The target was the acyl-CoA thioesterase YbgC from Helicobacter: MRCRVYYEDTDSEGVVYHANYLKYCERARSEFFFKQNVLPENEEGVFVIRSIKADFFTPASLGQVLEIRTQIKELRKVFVVLFQEIYCIQNASLEPMKPFKVFASEIKFGFVNRSTYSPIAIPKLFKELLNAI

The starting design was a minibinder of 93 residues: QEENELEMRFPLGNGKRVLIPIQKIKDGNAIIKIYVRDDDDDDDDDDDEEEEAYGYFDPATDTIEFVTSAVSEFLKELAKEAVDFFKVVRRSF

In silico complex, binder last:
């Protein structure tokens, strides 16, 4: 998934607020479900984040084009671990540039009952969509 | 009983990095700690870590109250960004 950095994403120095990298990552992983007209939840359960480890490298700036790359690290009956990276692949000026790493995160999701928050099995359809990443 | 572990890691550009672990506690509150350690320290030995700040996030007031007596303005800004990061974690897939 690719996106551009806009004014609303940046601070007064023109660099992306750190929390916005998570928003880019969420859009990227949600699109694997939305492309199939499926919500990443159902009547029985929802995903919840169990842990995140996030590394910040060179910050992204206004007008740059970012590429979000998503990988499955682990997929089990009741949880999934994703690894997501963000690269800057283009400047606003269209001058040639070497892509550089902006952000990386490892995110563990549990699938839980909506009411009790007890772990429940990830639906087969959701596992299929996750495996197609 | 659920433990949500969140850790943000930032380079300082002088061979050091800032680590901000955030631990969720009851009612959406969170404990925020700030450490500084060397970039080339791949050892997870925590014996020599210096805690730069210890604080609490209260979602009812949207504020961070540091127990630590003095926290630099730079670290306060990182802590505010860490709280924004934590808020996204609450409802994100």
């Amino acid at each position: 998934m690719r996106c551009r950095v806009y004014y609303e994403d940046t601070d007064s120095e023109g660099v992306v607020y750190h929390a916005n990298y998570l928003k880019y990552c969420e859009r990227a992983r949600s699109e694997f479900f939305f492309k199939q007209n499926v919500l990443p939840e159902n009547e029985e359960g929802v995903f919840v984040i169990r842990s995140i480890k996030a590394d910040f490298f060179t910050p992204a700036s206004l007008g740059q084009v970012l590429e979000i790359r998503t990988q499955i690290k682990e997929l089990r009956k009741v949880f999934v671990v994703l690894f997501q990276e963000i690269y800057c692949i283009q400047n606003a000026s269209l001058e040639p540039m070497k892509p550089f790493k902006v952000f990386a995160s490892e995110i563990k999701f549990g699938f839980v009952n909506r009411s009790t928050y007890s772990p429940i099995a990830i639906p087969k359809l959701f596992k299929e969509l996750l495996n197609a990443i | 009983q659920e433990e949500n572990e969140l850790e943000m890691r930032f380079p300082l550009g002088n061979g050091k990095r800032v680590l901000i672990p955030i631990q969720k506690i009851k009612d959406g509150n969170a404990i925020i700690k700030i450490y500084v350690r060397d970039d080339d320290d791949d050892d997870d030995d925590d014996d020599d870590e210096e805690e730069e700040a210890y604080g609490y996030f209260d979602p009812a007031t949207d504020t961070i109250e540091f127990v630590t007596s003095a926290v630099s303005e730079f670290l306060k800004e990182l802590a505010k960004e860490a709280v924004d990061f934590f808020k996204v974690v609450r409802r994100s897939f």

The site combined a target strand, running through I49, R50, I52, A54 and F56, with a neighbouring helical surface bearing H18, L22, K23 and R29. The binder's first strand paired with the target strand through backbone hydrogen bonds from E5, E7 and R9. The binder's helix laid E81, F85, V88 and V89 against the site, and the chain ended in a loop carrying F93.

All structures and binding effects described here were computed, and none was measured. Each mutant was compared with its parent, the best design up to that point.

## Mutant 1: F93Q

F93Q left the modelled interface about as good as before. The binder's F93 had rested against target R29, P40, F47 and F109, with a backbone hydrogen bond to R29. Glutamine gave up these contacts and hydrogen-bonded to the backbone of target I49 instead. The polar bond may have offset the lost aromatic packing. The parent was retained.

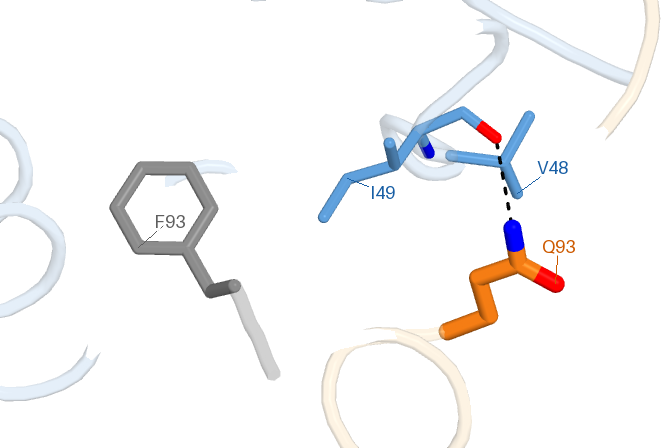
F93Q near target V48 and I49, with the old binder laid onto the new pose; in the close-ups the old side chain is gray, the new one orange and the target's residues blue. The close-ups each come from a single predicted structure, whose polar contacts are dashed; only those that persist from model to model count as bonds in the text.

## Mutant 2: E7K+D84W

The E7K+D84W mutant underperformed in silico and was dropped. In the parent, E7 had made backbone hydrogen bonds with target I52 and A54, while D84 only grazed target A19. The mutant could not be placed reliably on the target, so neither the charge reversal nor the bulky tryptophan could be singled out.

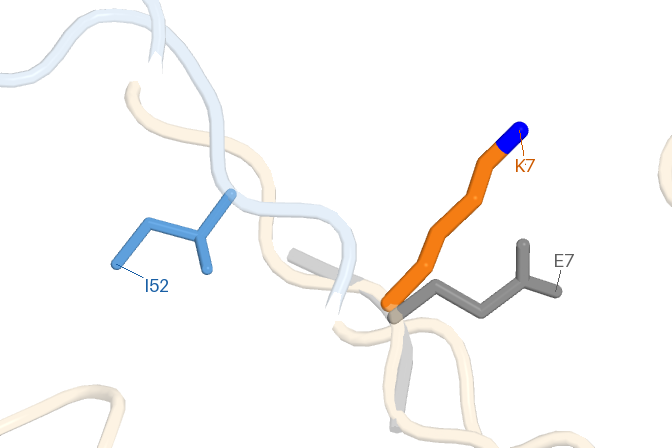
E7K beside target I52.

## Mutant 3: N4D+P11V+F85W

With N4D+P11V+F85W, the design was expected to be a weaker binder, and the parent stayed. N4 and P11 had been marginal to the interface, whereas F85 had nestled among target L22, I52, A54, F56 and F103. Tryptophan may have been too large for that hydrophobic pocket, but the mutant's position was uncertain and either companion substitution could have contributed.

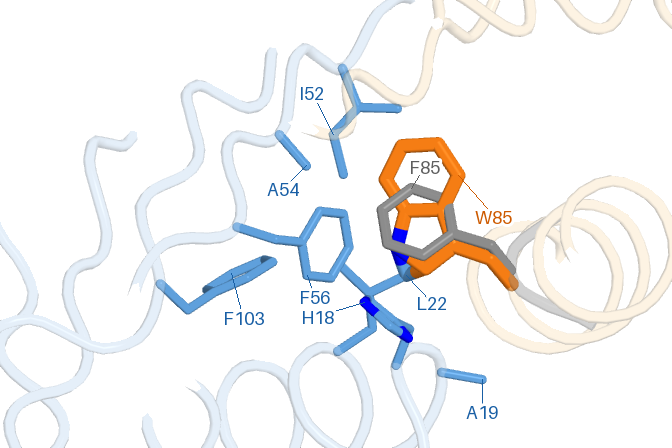
F85W among target H18, A19, L22, I52, A54, F56 and F103.

## Mutant 4: E5S+M8I+F93L

E5S+M8I+F93L was inferior by the score and was set aside. It altered E5, which paired with the backbone of target R50 and I52, along with M8, which lay on target F56, and the terminal F93. No dependable arrangement of the complex emerged. The earlier tolerance of glutamine at position 93 cast some suspicion on the strand substitutions, without clearing leucine.

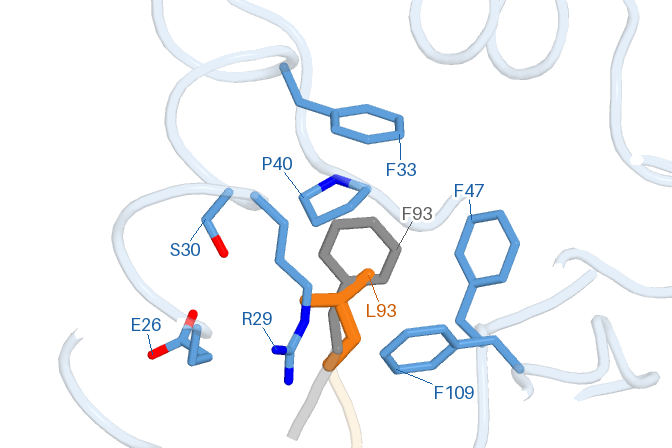
F93L with target R29, P40, F47 and F109 among the surrounding residues.

## Mutant 5: S92V

S92V made no appreciable difference in silico. Serine had only brushed target E26, R29, F47 and I49. The more hydrophobic valine settled against E26 and I49, and the binder's F85 added contacts with target H18 and A19. This extra packing brought no predicted advantage, and serine was kept.

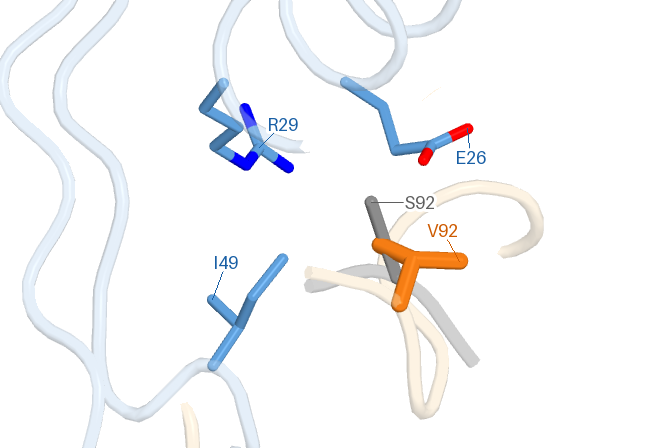
S92V near target E26, R29 and I49.

## Mutant 6: R9K

The R9K mutant was about as likely to bind as its parent, by the model, and was not adopted. Arginine had formed a salt bridge with target D55 while lying near the like charge of target K53. Lysine lost both interactions but preserved the packing on D55 and the backbone bonds to target A54 and F56, and the binder's F85 again reached target H18 and A19. The salt bridge thus seemed dispensable, perhaps because a repulsion disappeared with it.

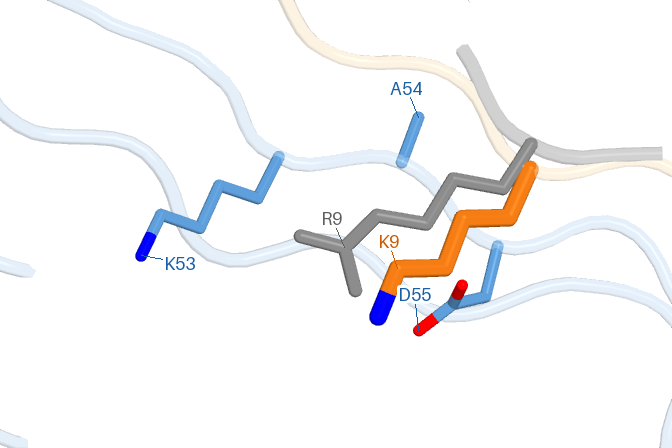
R9K alongside target K53, A54 and D55.

## Mutant 7: F10I

With F10I, the modelled interface improved. Isoleucine touched the same target residues as phenylalanine, H18 and F56, and the new contacts arose elsewhere. The binder's N4 formed a backbone hydrogen bond with target R50, M8 reached target H18, and P11 came to rest on target F56. A smaller, β-branched side chain, well suited to a strand, may have let the whole segment seat more closely. This mutant became the parent.

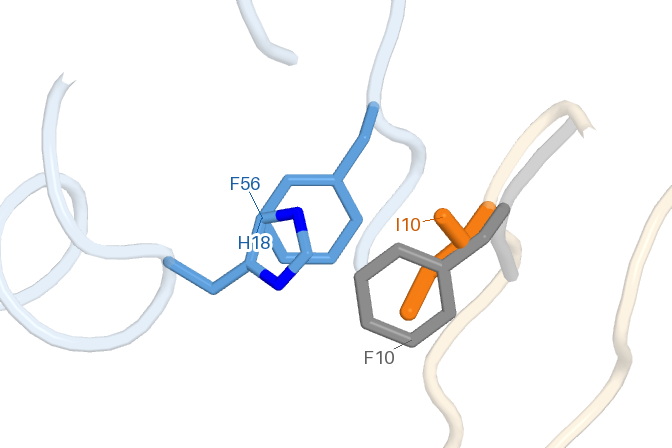
F10I against target H18 and F56.

## Mutant 8: L6D+R9M+F85Y

L6D+R9M+F85Y was far inferior by the score and was discarded. It put a charge where L6 had covered target I52, removed the charge that paired with target D55, and added a hydroxyl to the ring of F85. Charged and polar groups are costly to bury against hydrocarbon, which could account for the loss. However, the model found no trustworthy placement, and the three effects could not be separated.

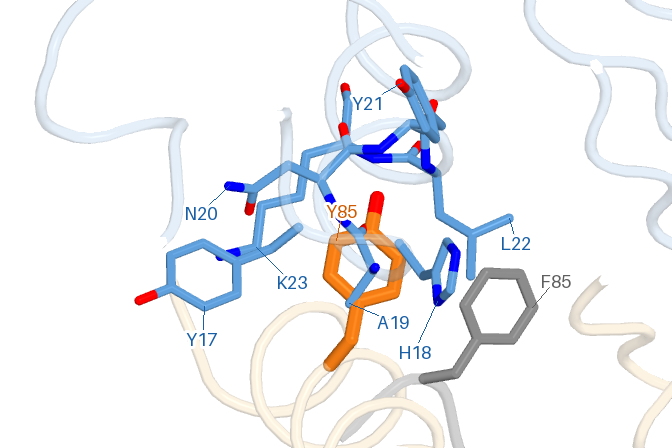
F85Y near target H18, A19 and L22, with the mutant laid onto the earlier design's pose.

## Mutant 9: E5K+F85L

The modelled interface deteriorated sharply with E5K+F85L, and the parent was kept. K5 retained the backbone bond to target I52 but not that to target R50. L85 still met target H18, A19, L22 and F56, but fell short of A54. The binder's I10 and P11 also lost their hold on target F56, although R9 gained contact with target K53. Either an underfilled pocket or a new positive charge near R50 might have loosened the strand.

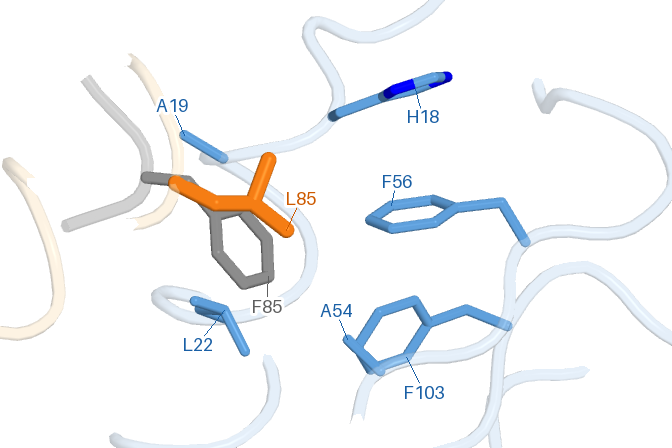
F85L among target H18, A19, L22, A54, F56 and F103.

## Mutant 10: E7T

E7T was expected to give a weaker binder and was rejected. Threonine made the same backbone hydrogen bonds to target I52 and A54 as glutamate, so the contacts did not explain the decline. One possibility was the loss of a longer-range attraction between glutamate and the nearby target K53.

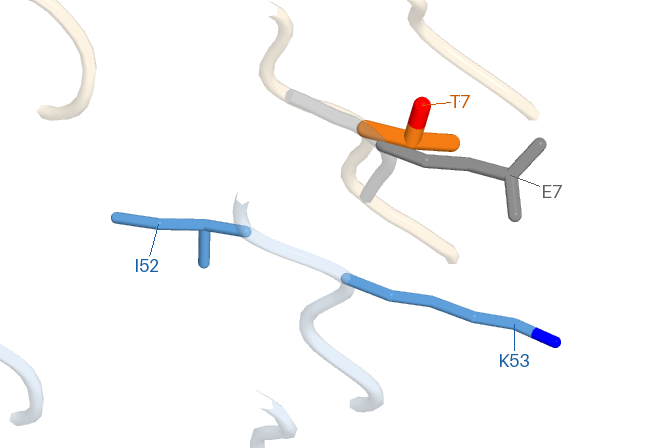
E7T beside target I52 and K53.

## Mutant 11: E5D+E81Y+D84K

By the model, E5D+E81Y+D84K was much less likely to bind, and it went no further. E81 had hydrogen-bonded to target H18, E5 had taken part in strand pairing, and D84 had lain at the fringe near target A19. Aspartate is a poor strand former, and tyrosine might not have reproduced the bond to histidine. These explanations remained conjectures, since the mutant's placement was unresolved.

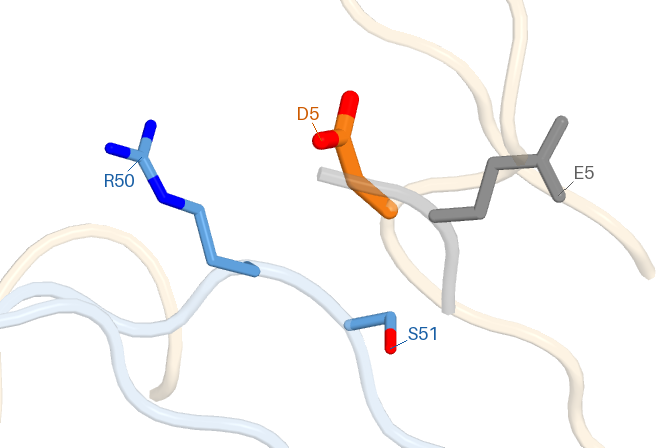
E5D near target R50 and S51.

## Mutant 12: M8D

M8D underperformed severely in silico, so methionine stayed. Its flexible, nonpolar side chain had lain against the rings of target H18 and F56, whereas the aspartate mutant could not be positioned with any certainty. Here the loss belonged to a single substitution. A short, charged side chain probably sacrificed that packing and was costly to strip of water.

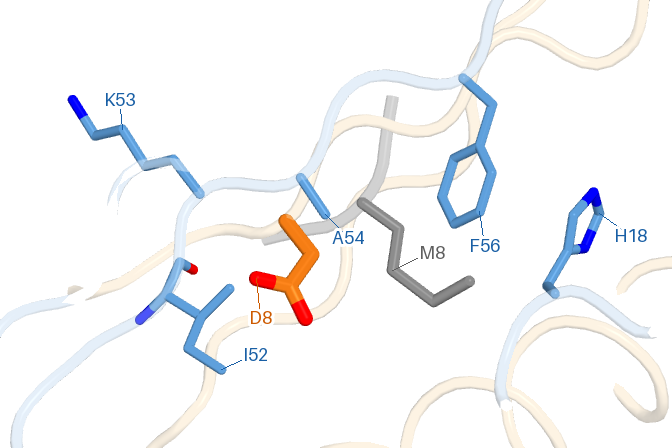
M8D near target H18, I52, A54 and F56, with the mutant laid onto the earlier design's pose.

## Mutant 13: E2N+N4M+E7T

The E2N+N4M+E7T mutant outperformed its parent in silico and replaced it. E2 had by then no persistent target contact, and N2 only skimmed target R50. M4 traded asparagine's backbone bond to R50 for hydrophobic packing on target I49, while T7 maintained the pairing with target I52 and A54. Because E7T alone had been unfavorable, the gain probably came from the other substitutions or from the combination. The methionine contact was a plausible source, though it was never tested alone.

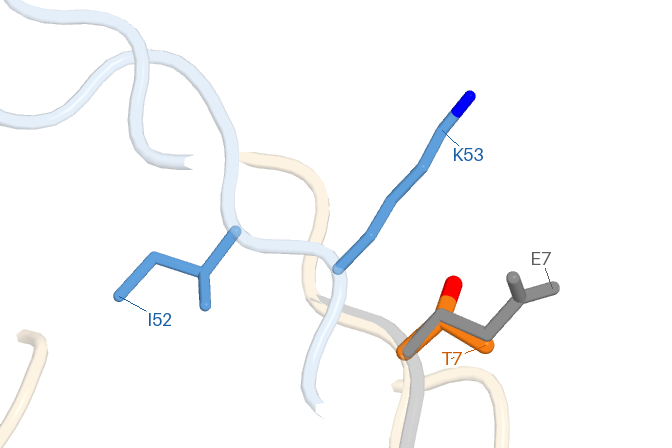
E7T, one of this mutant's substitutions, beside target I52 and K53.

## Mutant 14: Q1K+E5G+F85V

Q1K+E5G+F85V was less likely to bind, by the model, and was not carried forward. Position 1 stayed in glancing contact with target R50, and G5 preserved the backbone pairing. V85 still touched target H18, A19 and L22 but no longer reached A54, F56 or F103. New contacts from the binder's E81 and D84 to target Y17 evidently did not compensate. A partly emptied pocket was a reasonable explanation, although glycine could also have destabilized the strand.

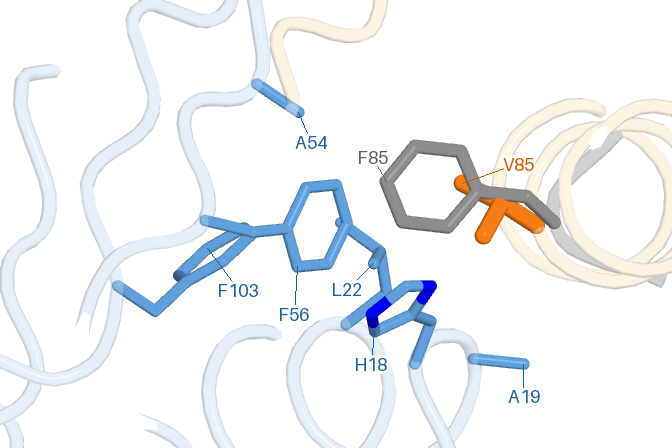
F85V among target H18, A19, L22, A54, F56 and F103.

## Mutant 15: E5L+M8Y

E5L+M8Y was expected to be a much weaker binder, and the parent stood. L5 kept its backbone bonds, but Y8 lay on target A54 and F56 instead of H18 and F56, and the binder shifted. Its E81 lost the hydrogen bond to target H18, and its F85 left target H18 and A54. New contacts formed between E81 and target A19, and between F93 and target L130. The rigid tyrosine may have crowded the helix out of place, though a role for leucine was not excluded.

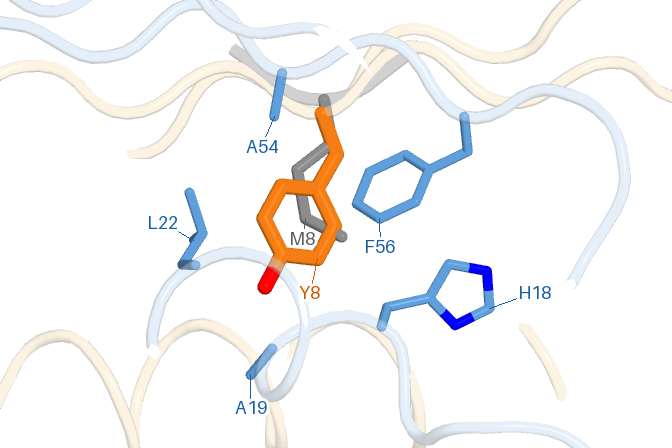
M8Y among target H18, A19, L22, A54 and F56.

## Mutant 16: E5K

On its own, E5K was level with the parent by the score and was not taken up. Lysine preserved the backbone bonds to target R50 and I52 despite the charge reversal. This pointed to F85L as the likelier cause of the large loss in mutant 9, with the reservation that the parent had since changed.

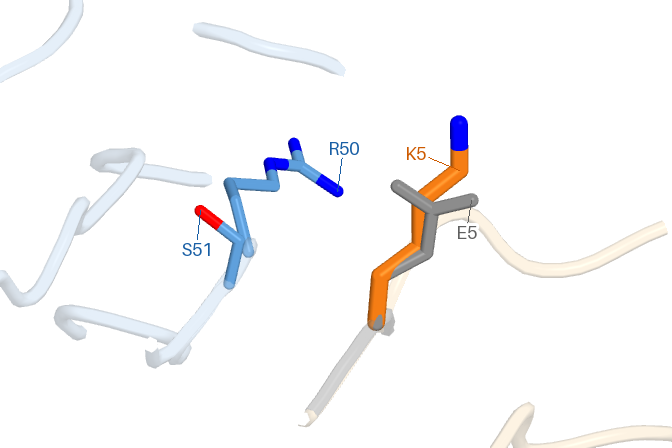
E5K near target R50 and S51.

## Mutant 17: V89A+R90M

V89A+R90M was superior by the score and was carried forward. Valine had pressed against target L22, I49 and I52, which alanine only just reached, and neither residue at position 90 held a lasting target contact. Elsewhere, the binder's P11 gained packing on target F57 and E81 on target H18, while F85 lost target F103. Alanine may have stabilized the helix or let it settle differently, but the contacts gave no clear explanation, and neither substitution could claim the gain.

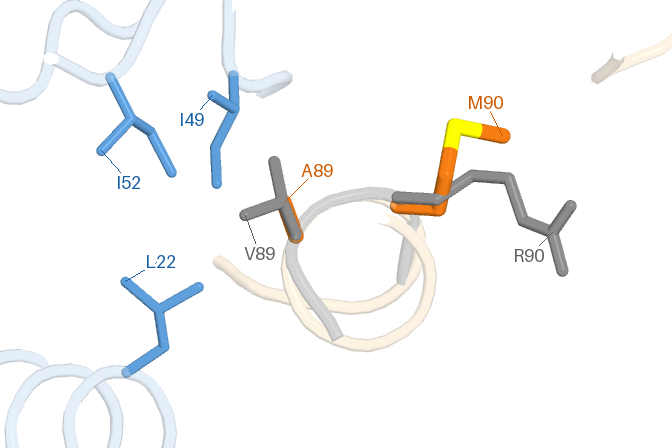
V89A+R90M, with target L22, I49 and I52.

## The final design

Mutant 17 was the best design overall, carrying E2N+N4M+E7T+F10I+V89A+R90M relative to the start: QNEMELTMRIPLGNGKRVLIPIQKIKDGNAIIKIYVRDDDDDDDDDDDEEEEAYGYFDPATDTIEFVTSAVSEFLKELAKEAVDFFKVAMRSF

It far outperformed the starting design in silico, and its interface was predicted with confidence.

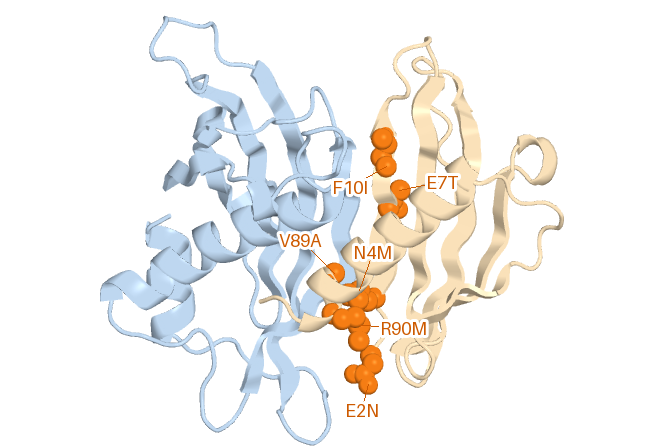
The whole final complex, with the target pale blue, the binder pale orange and the side chains that differ from the start as orange spheres.

## What the target wanted from a binder

The predictions favored a strand paired with the target's R50 to F56 segment through the backbone of binder positions 5, 7 and 9. Lysine was tolerated at 5 and 9, while threonine at 7 helped only as part of a combination, if at all. The packing positions carried nonpolar side chains: M4 on target I49, L6 on target I52, and M8 and I10 on target H18 and F56. Isoleucine was preferred to phenylalanine at 10, and flexible methionine fared best at 8.

On the binder's helix, the favored arrangement had F85 between target H18, A19, L22, A54 and F56, E81 hydrogen-bonded to target H18, and V88 on target L22 and K23. Alanine sufficed at 89 when accompanied by M90. The terminal loop seemed more forgiving, as neither added packing at 92 nor glutamine at 93 altered the predicted outcome.

The clearest thing to avoid was aspartate at position 8. The predictions also argued against replacing F85 with a larger, smaller or more polar residue, and against tyrosine at 8 or 81 and aspartate at 6, although those substitutions were only ever tried alongside others.